# Replacements in a minibinder against a bacterial glutaredoxin

Target glutaredoxin: MSNLYSKETYHLVLYSNPNCPYCQKVLHYLQKEGKSLPIKNTQDKKNKENLIKIGGKSQVPCLIINGEPLYESSQILEWLKTHKNAY

Starting minibinder, 93 residues: NLREALRDAAYKYDENDALFFASQPMRMINQNKDYEDEYDYRDSWRGWVDFLIEIAEELRDSRIVRRYLRRVVRKLREKGRERLARRLERALQ

The predicted pose of the binder on its target:
């Protein structure tokens, strides 16, 4: 049941590369929890260029939260675990 | 020690997680050999070995995980990555 009374609204995009093991940590967490969010694959040149514009570097995984980059898989996982109703 | 407990809970892998991760390197590389993410990893094999060592250390007592990771060591040797194979093999001893 969606939480219709929650007002936690975030615009989320995960930039990832499936060949990156730390990206796979984040992707596996999402799959295991039955969760999803928009994902941009940085093997696509346009997505890679957009990540550089937003975050200043092409490092993945990167979770964009309302336009702000969050790097490092451990920090991304901690954010996702503490904001489960945002996605 | 509360901080350690929270960290451990956040990053624990079970045996199924470990087998899933151990199976990924060959599938991922075979599907997309045209891309290297040099700004994330200069060598995707090294990145995967580093991650699998983390798993091997967390699940040291799992015979199934250790057996599967030895298959990864053999694959690394088949690909000529002897230094990486030895690094992972050392973690399994």
């Amino acid at each position: 049941m969606s939480n219709l009374y929650s007002k936690e609204t975030y615009h989320l995009v995960l930039y990832s590369n499936p060949n990156c093991p730390y990206c796979q940590k984040v992707l596996h967490y999402l799959q295991k929890e039955g969760k999803s969010l928009p994902i941009k694959n940085t093997q696509d040149k346009k997505n890679k260029e957009n990540l550089i514009k937003i975050g200043g570097k092409s490092q993945v995984p990167c979770l964009i939260i309302n336009g702000e980059p969050l790097y490092e898989s451990s920090q991304i996982l901690e954010w996702l675990k503490t904001h489960k109703n945002a996605y | 020690n509360l901080r350690e407990a929270l960290r451990d809970a956040a990053y624990k892998y079970d045996e199924n997680d470990a087998l899933f991760f151990a199976s990924q390197p060959m599938r991922m590389i075979n599907q997309n050999k045209d891309y290297e993410d040099e700004y994330d990893y200069r060598d995707s094999w090294r990145g995967w070995v580093d991650f699998l060592i983390e798993i091997a250390e967390e699940l040291r007592d799992s015979r199934i995980v250790r057996r599967y990771l030895r298959r990864v060591v053999r694959k690394l040797r088949e690909k000529g990555r002897e230094r990486l194979a030895r690094r992972l093999e050392r973690a399994l001893q």

The site surrounded the target's C20, P21 and Y22. The helix carrying P21 and Y22 continued through Q24, K25, H28, Y29 and K32, a face rich in basic side chains. Another helical stretch supplied S73, L77, E78, K81 and T82, and loops added N17, N19, Q43, S58 to P61, and E72.

All structures and binding effects here were model predictions, and experiments might show otherwise. Each trial made one replacement in the parent sequence, meaning the best binder up to that point.

## The central loop and third helix

Trial 1 changed N to D at position 32, in the binder's central loop. The starting design had no reliable placement on the target, so no contacts could be assigned to N32. The modelled interaction stayed about the same. The variant was no more clearly placed, and N32 was kept.

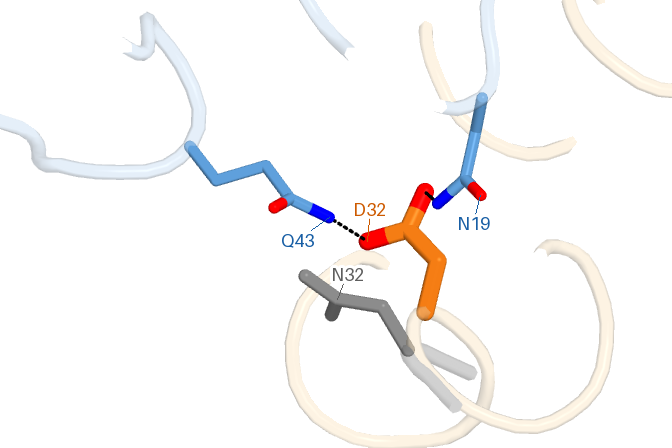
N to D at position 32, with the old side chain in gray, the new one in orange, and target N19 and Q43 in blue. Here and below, any dashes link polar atoms that lie close in one sampled model; the description keeps to bonds found in a majority of the models.

Trial 2 changed F to K at position 51, in the third helix, where the ring's partners were likewise unknown. The modelled interaction got weaker, and the replacement was dropped. Docking remained uncertain, leaving no contacts to explain the result.

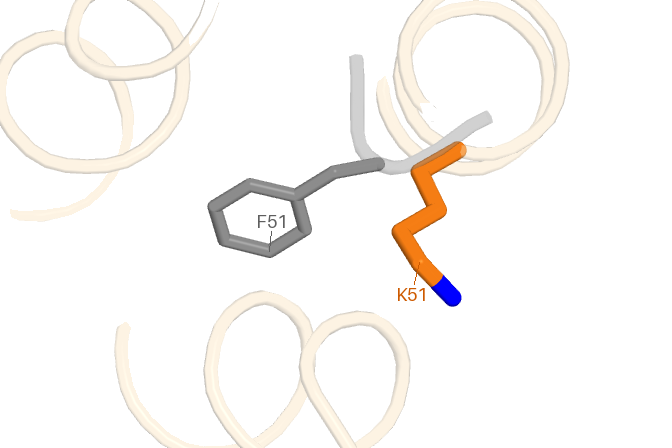
F to K at position 51, with the old binder laid onto the new pose.

Trial 3 changed E to W at position 54, a turn further along and also without assignable contacts. The strength of the modelled interaction hardly moved. The large aromatic side chain did not settle the binder's placement, and E54 stayed.

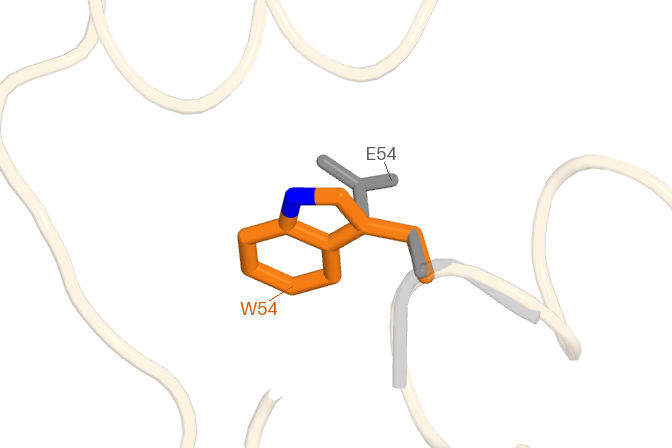
E to W at position 54, with the old binder superimposed on the new pose.

Trial 4 changed F to I at position 51, whose ring still had no defined partners. The modelled interaction got stronger, and I51 entered the parent sequence. The binder now took a definite pose, with I51 against target P21, Y22 and K25. A compact, branched hydrocarbon probably fitted this patch better than a broad ring, while the lysine tried earlier would have brought a positive charge beside target K25.

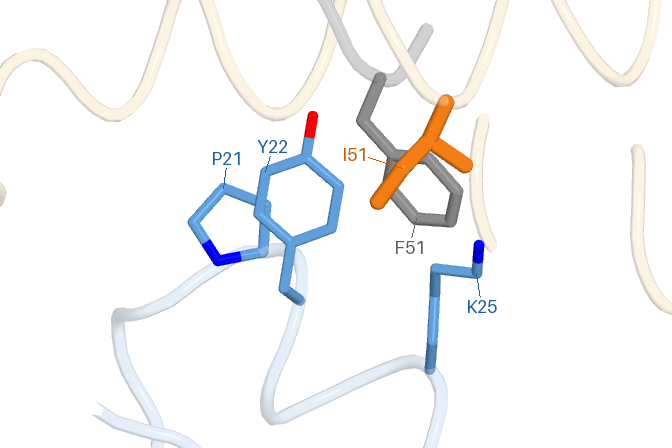
F to I at position 51, with target P21, Y22 and K25.

## The second helix and its flanking loops

Trial 5 changed D to L at position 17, in the second helix. D17 had hydrogen-bonded to target H28 and rested against target K32, forming a salt bridge with it. The modelled interaction became much weaker, so D17 stayed. The variant lost its definite pose, plausibly because leucine could supply neither charge pairing nor side-chain hydrogen bonding.

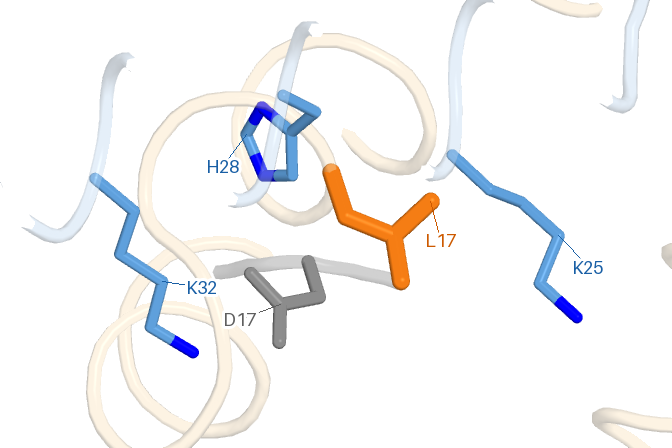
D to L at position 17, with the variant laid onto the earlier pose beside target K25, H28 and K32.

Trial 6 changed D to N at position 17, altering the same partner of target H28 and K32. This weakened the modelled interaction and was not kept. The binder's placement again became uncertain. Asparagine retains aspartate's size and can form hydrogen bonds, so the missing negative charge was the likely cause.

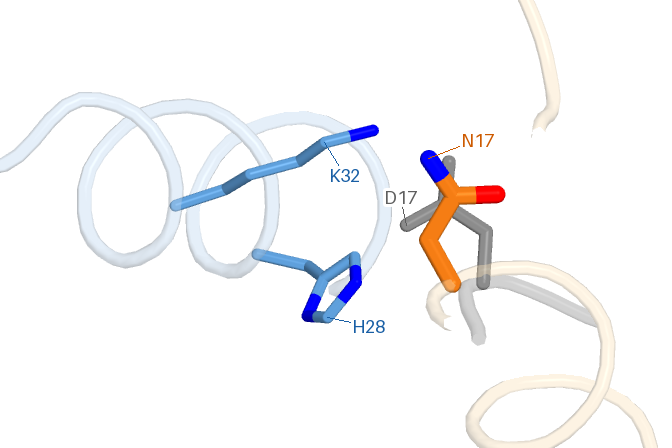
D to N at position 17, with the variant laid onto the earlier pose beside target H28 and K32.

Trial 7 changed A to V at position 10, in the loop before the second helix. A10 had lain against target E78, with a backbone hydrogen bond to target K81. The modelled interaction was essentially unchanged, and A10 remained. V10 made no lasting contact, but binder A9 now met target K81, which may have offset the loss.

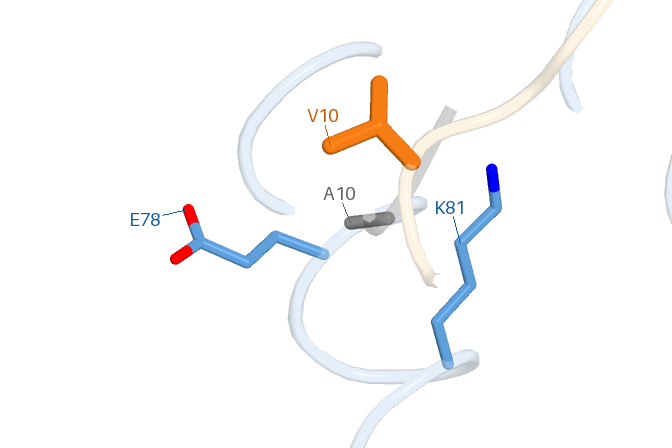
A to V at position 10, with target E78 and K81.

Trial 8 changed M to R at position 28, in the loop after the second helix, where methionine had leaned on target N19. A much stronger modelled interaction followed, and R28 joined I51 in the parent sequence. The arginine hydrogen-bonded to target N19 and the backbone of target P18. The pose shifted: binder D34 gained hydrogen bonds to target N17, binder D8 gained a backbone hydrogen bond to target K81, and binder D50 lost its bond to target Y22. A long hydrogen-bond donor probably suited this polar target loop better than methionine, although the wider rearrangement may have supplied part of the gain.

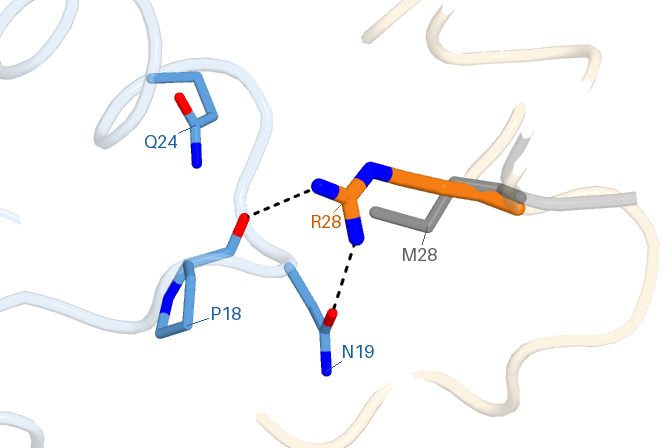
M to R at position 28, with target P18, N19 and Q24.

## Helix positions behind the contact surface

Trial 9 changed W to L at position 45, a third-helix residue with no persistent target contact. The modelled interaction weakened, and W45 was retained. Leucine did not engage the target either, yet the bonds from binder D8 to target K81 and binder D34 to target N17 disappeared. The bulky tryptophan may have supported the shape that presented those residues.

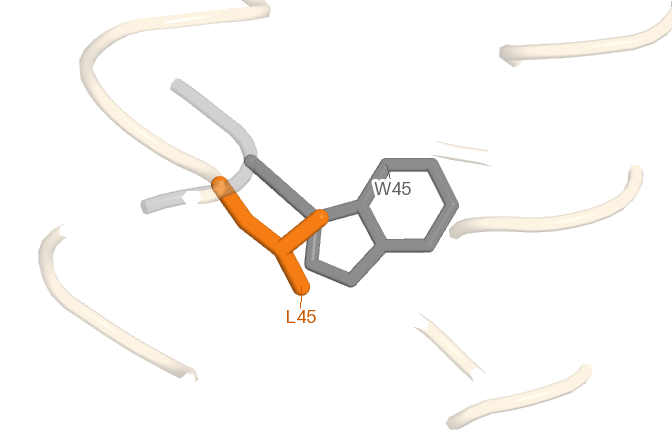
W to L at position 45 of the binder.

Trial 10 changed L to E at position 6, in the first helix, where leucine had only grazed target E78. The result was a weaker modelled interaction, and L6 stayed. E6 found no stable partner. Binder R28 lost its bond to target P18 and binder D34 its backbone bond to target N17, although binder D50 regained its bond to target Y22. The new charge may have disturbed helix packing or been repelled by target E78.

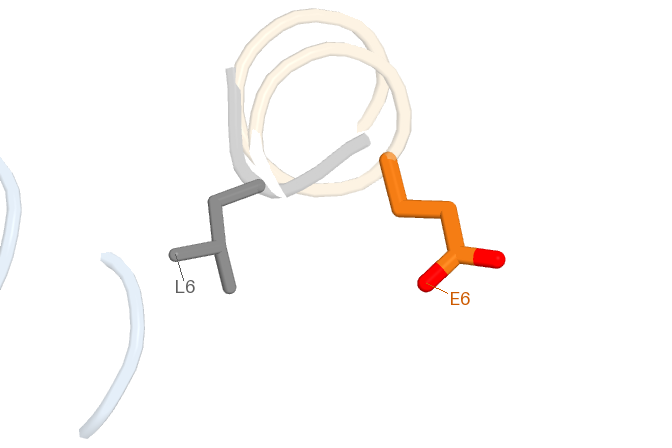
L to E at position 6, with the old binder laid onto the new pose.

## Acidic side chains in the central loop and third helix

Trial 11 changed E to D at position 38. This loop glutamate had packed against target Y22 and E72, despite sharing the latter's charge, and hydrogen-bonded to the backbone and side chain of target S73. The modelled interaction got weaker, so E38 was kept. D38 held no regular contact, the pose moved, and binder D34 lost its bonds to target N17 and N19. With charge conserved, the likely problem was that aspartate was too short to reach target S73.

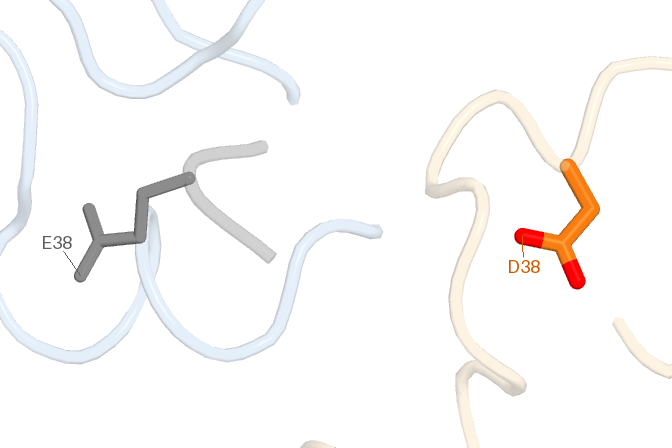
E to D at position 38, with the old binder overlaid on the new pose.

Trial 12 changed E to A at position 54, which by now formed a salt bridge with target K25. The modelled interaction lost strength, and the replacement was discarded. Alanine made no sustained contact, binder D8 lost its bond to target K81, and binder Y11 came away from target L77. Removing the charge pair probably loosened the fit. Tryptophan may have been tolerated here in trial 3 because that parent sequence had no settled interface to disturb.

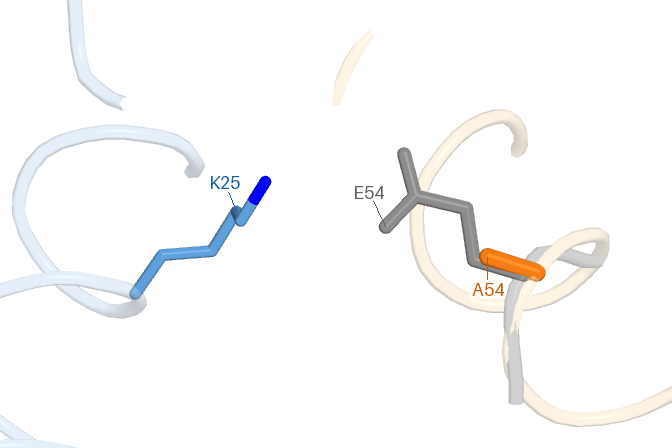
E to A at position 54, with target K25.

## The surface facing the target's helices

Trial 13 again changed A to V at position 10, now in the parent sequence carrying R28, where alanine only brushed target K81. The modelled interaction held about level, and A10 stayed. V10 formed a backbone hydrogen bond to target K81. Such a bond needs no particular side chain, which may explain why both small residues served.

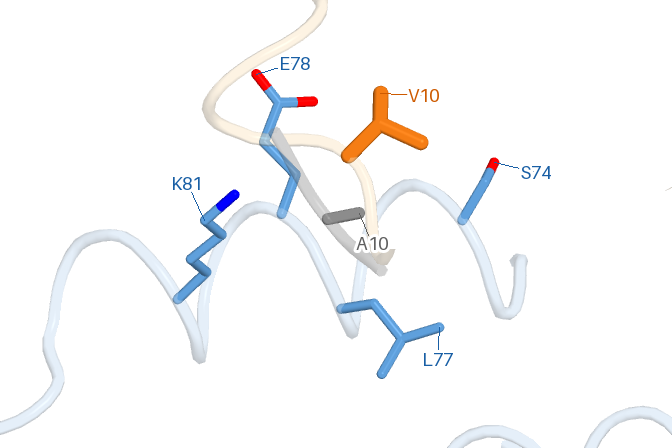
A to V at position 10, with target S74, L77, E78 and K81.

Trial 14 changed N to E at position 16, a second-helix residue without a consistent target partner. The modelled interaction strengthened, and E16 was carried forward with R28 and I51. E16 hydrogen-bonded to target H28, while binder D17 gave up that bond and kept its salt bridge to target K32. The longer, acidic side chain apparently let the neighbours divide the work along this basic face.

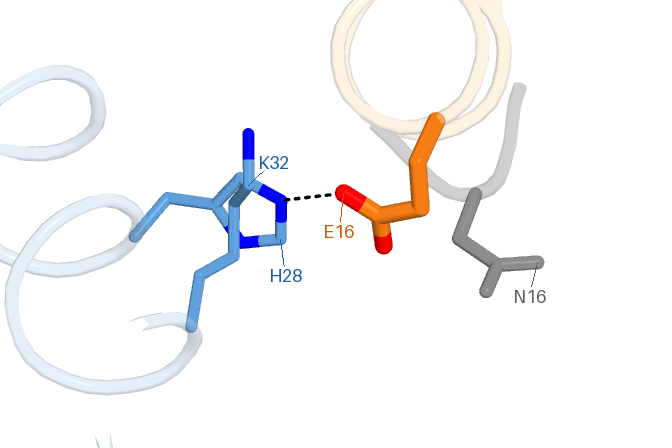
N to E at position 16, with target H28 and K32.

Trial 15 changed I to F at position 51, restoring the starting residue where isoleucine had nestled against target P21, Y22 and K25. The modelled interaction got far weaker, and I51 was retained. Even with R28 and E16 present, the binder could no longer be placed reliably. Both side chains are hydrophobic, so shape seemed to be what this patch distinguished.

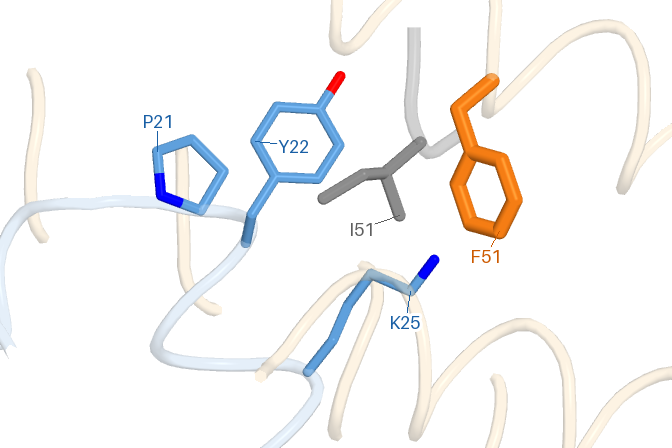
I to F at position 51, with the variant laid onto the earlier pose beside target P21, Y22 and K25.

Trial 16 changed F to L at position 21, where the second-helix ring had lain across target Q24 and K25. The modelled interaction weakened sharply, so F21 stayed. Leucine touched the same residues, but hydrogen bonds from binder E16 to target H28 and binder A10 to target K81 were lost. Binder D17 returned to target H28, and binder R28 packed against target P18. The ring may have set the helix's seating, though these contacts did not fully explain so large a loss.

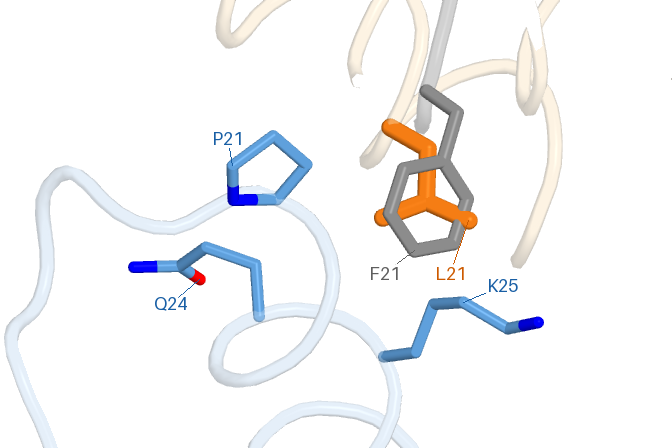
F to L at position 21, with target P21, Q24 and K25.

Trial 17 changed D to E at position 17, where aspartate had packed and paired with target K32. The modelled interaction came out weaker, and D17 was kept. E17 preserved the salt bridge but also pressed against target H28. Binder E16 lost its bond to that histidine, and binder Y13 lost its packing against target K25. The extra length probably crowded the neighbouring contacts.

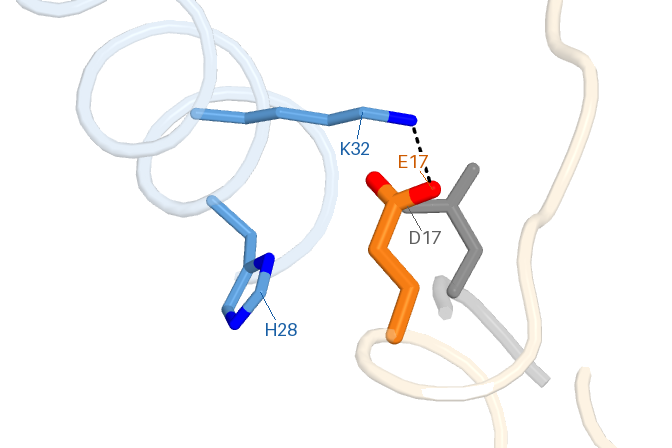
D to E at position 17, with target H28 and K32.

## The whole interface

The best design overall came from trial 14: NLREALRDAAYKYDEEDALFFASQPMRRINQNKDYEDEYDYRDSWRGWVDILIEIAEELRDSRIVRRYLRRVVRKLREKGRERLARRLERALQ

It carried N to E at position 16, M to R at position 28 and F to I at position 51. Its modelled interaction was much stronger than the starting design's, and its interface was predicted with confidence.

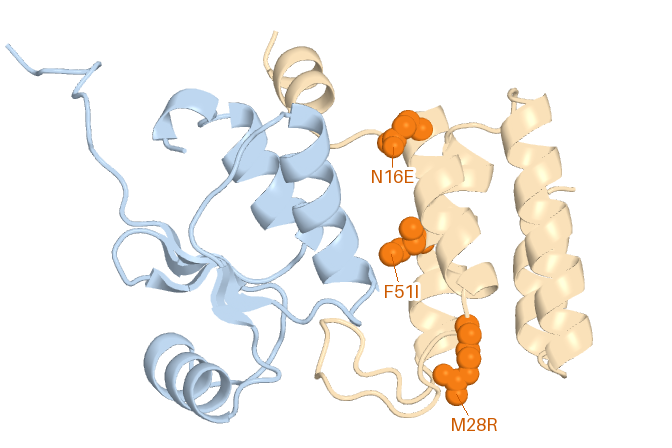
The final complex, with the target in pale blue, the binder in pale orange, and side chains that differ from the start as orange spheres.

Several binder positions contributed contacts without being varied. Y35 covered target N17 and N19 to P21, D34 bonded to target N17, N19 and Q43, and E36 paired backbones with target V60. Binder D37 and Y39 met target Y22, while binder Y11, Y13, D14, F20 and W48 lined the target helix from P21 to K32.

At the tested binder positions, the predictions favored a compact, branched hydrophobe at 51 against target P21, Y22 and K25, and an aromatic ring at 21 across target Q24 and K25. They favored acids of suitable reach: glutamate at 16 for target H28, aspartate at 17 for target K32, glutamate at 54 for target K25, and glutamate at 38 for target S73. Arginine was preferred at 28, although its bonds to target P18 and N19 were not among the final design's consistent contacts.

The predictions argued against phenylalanine or lysine at 51, leucine at 21, a neutral or longer residue at 17, a shorter acid at 38, and alanine at 54. They also favored keeping binder W45 and L6, whose replacement disturbed the interface even though they made little or no contact with the target.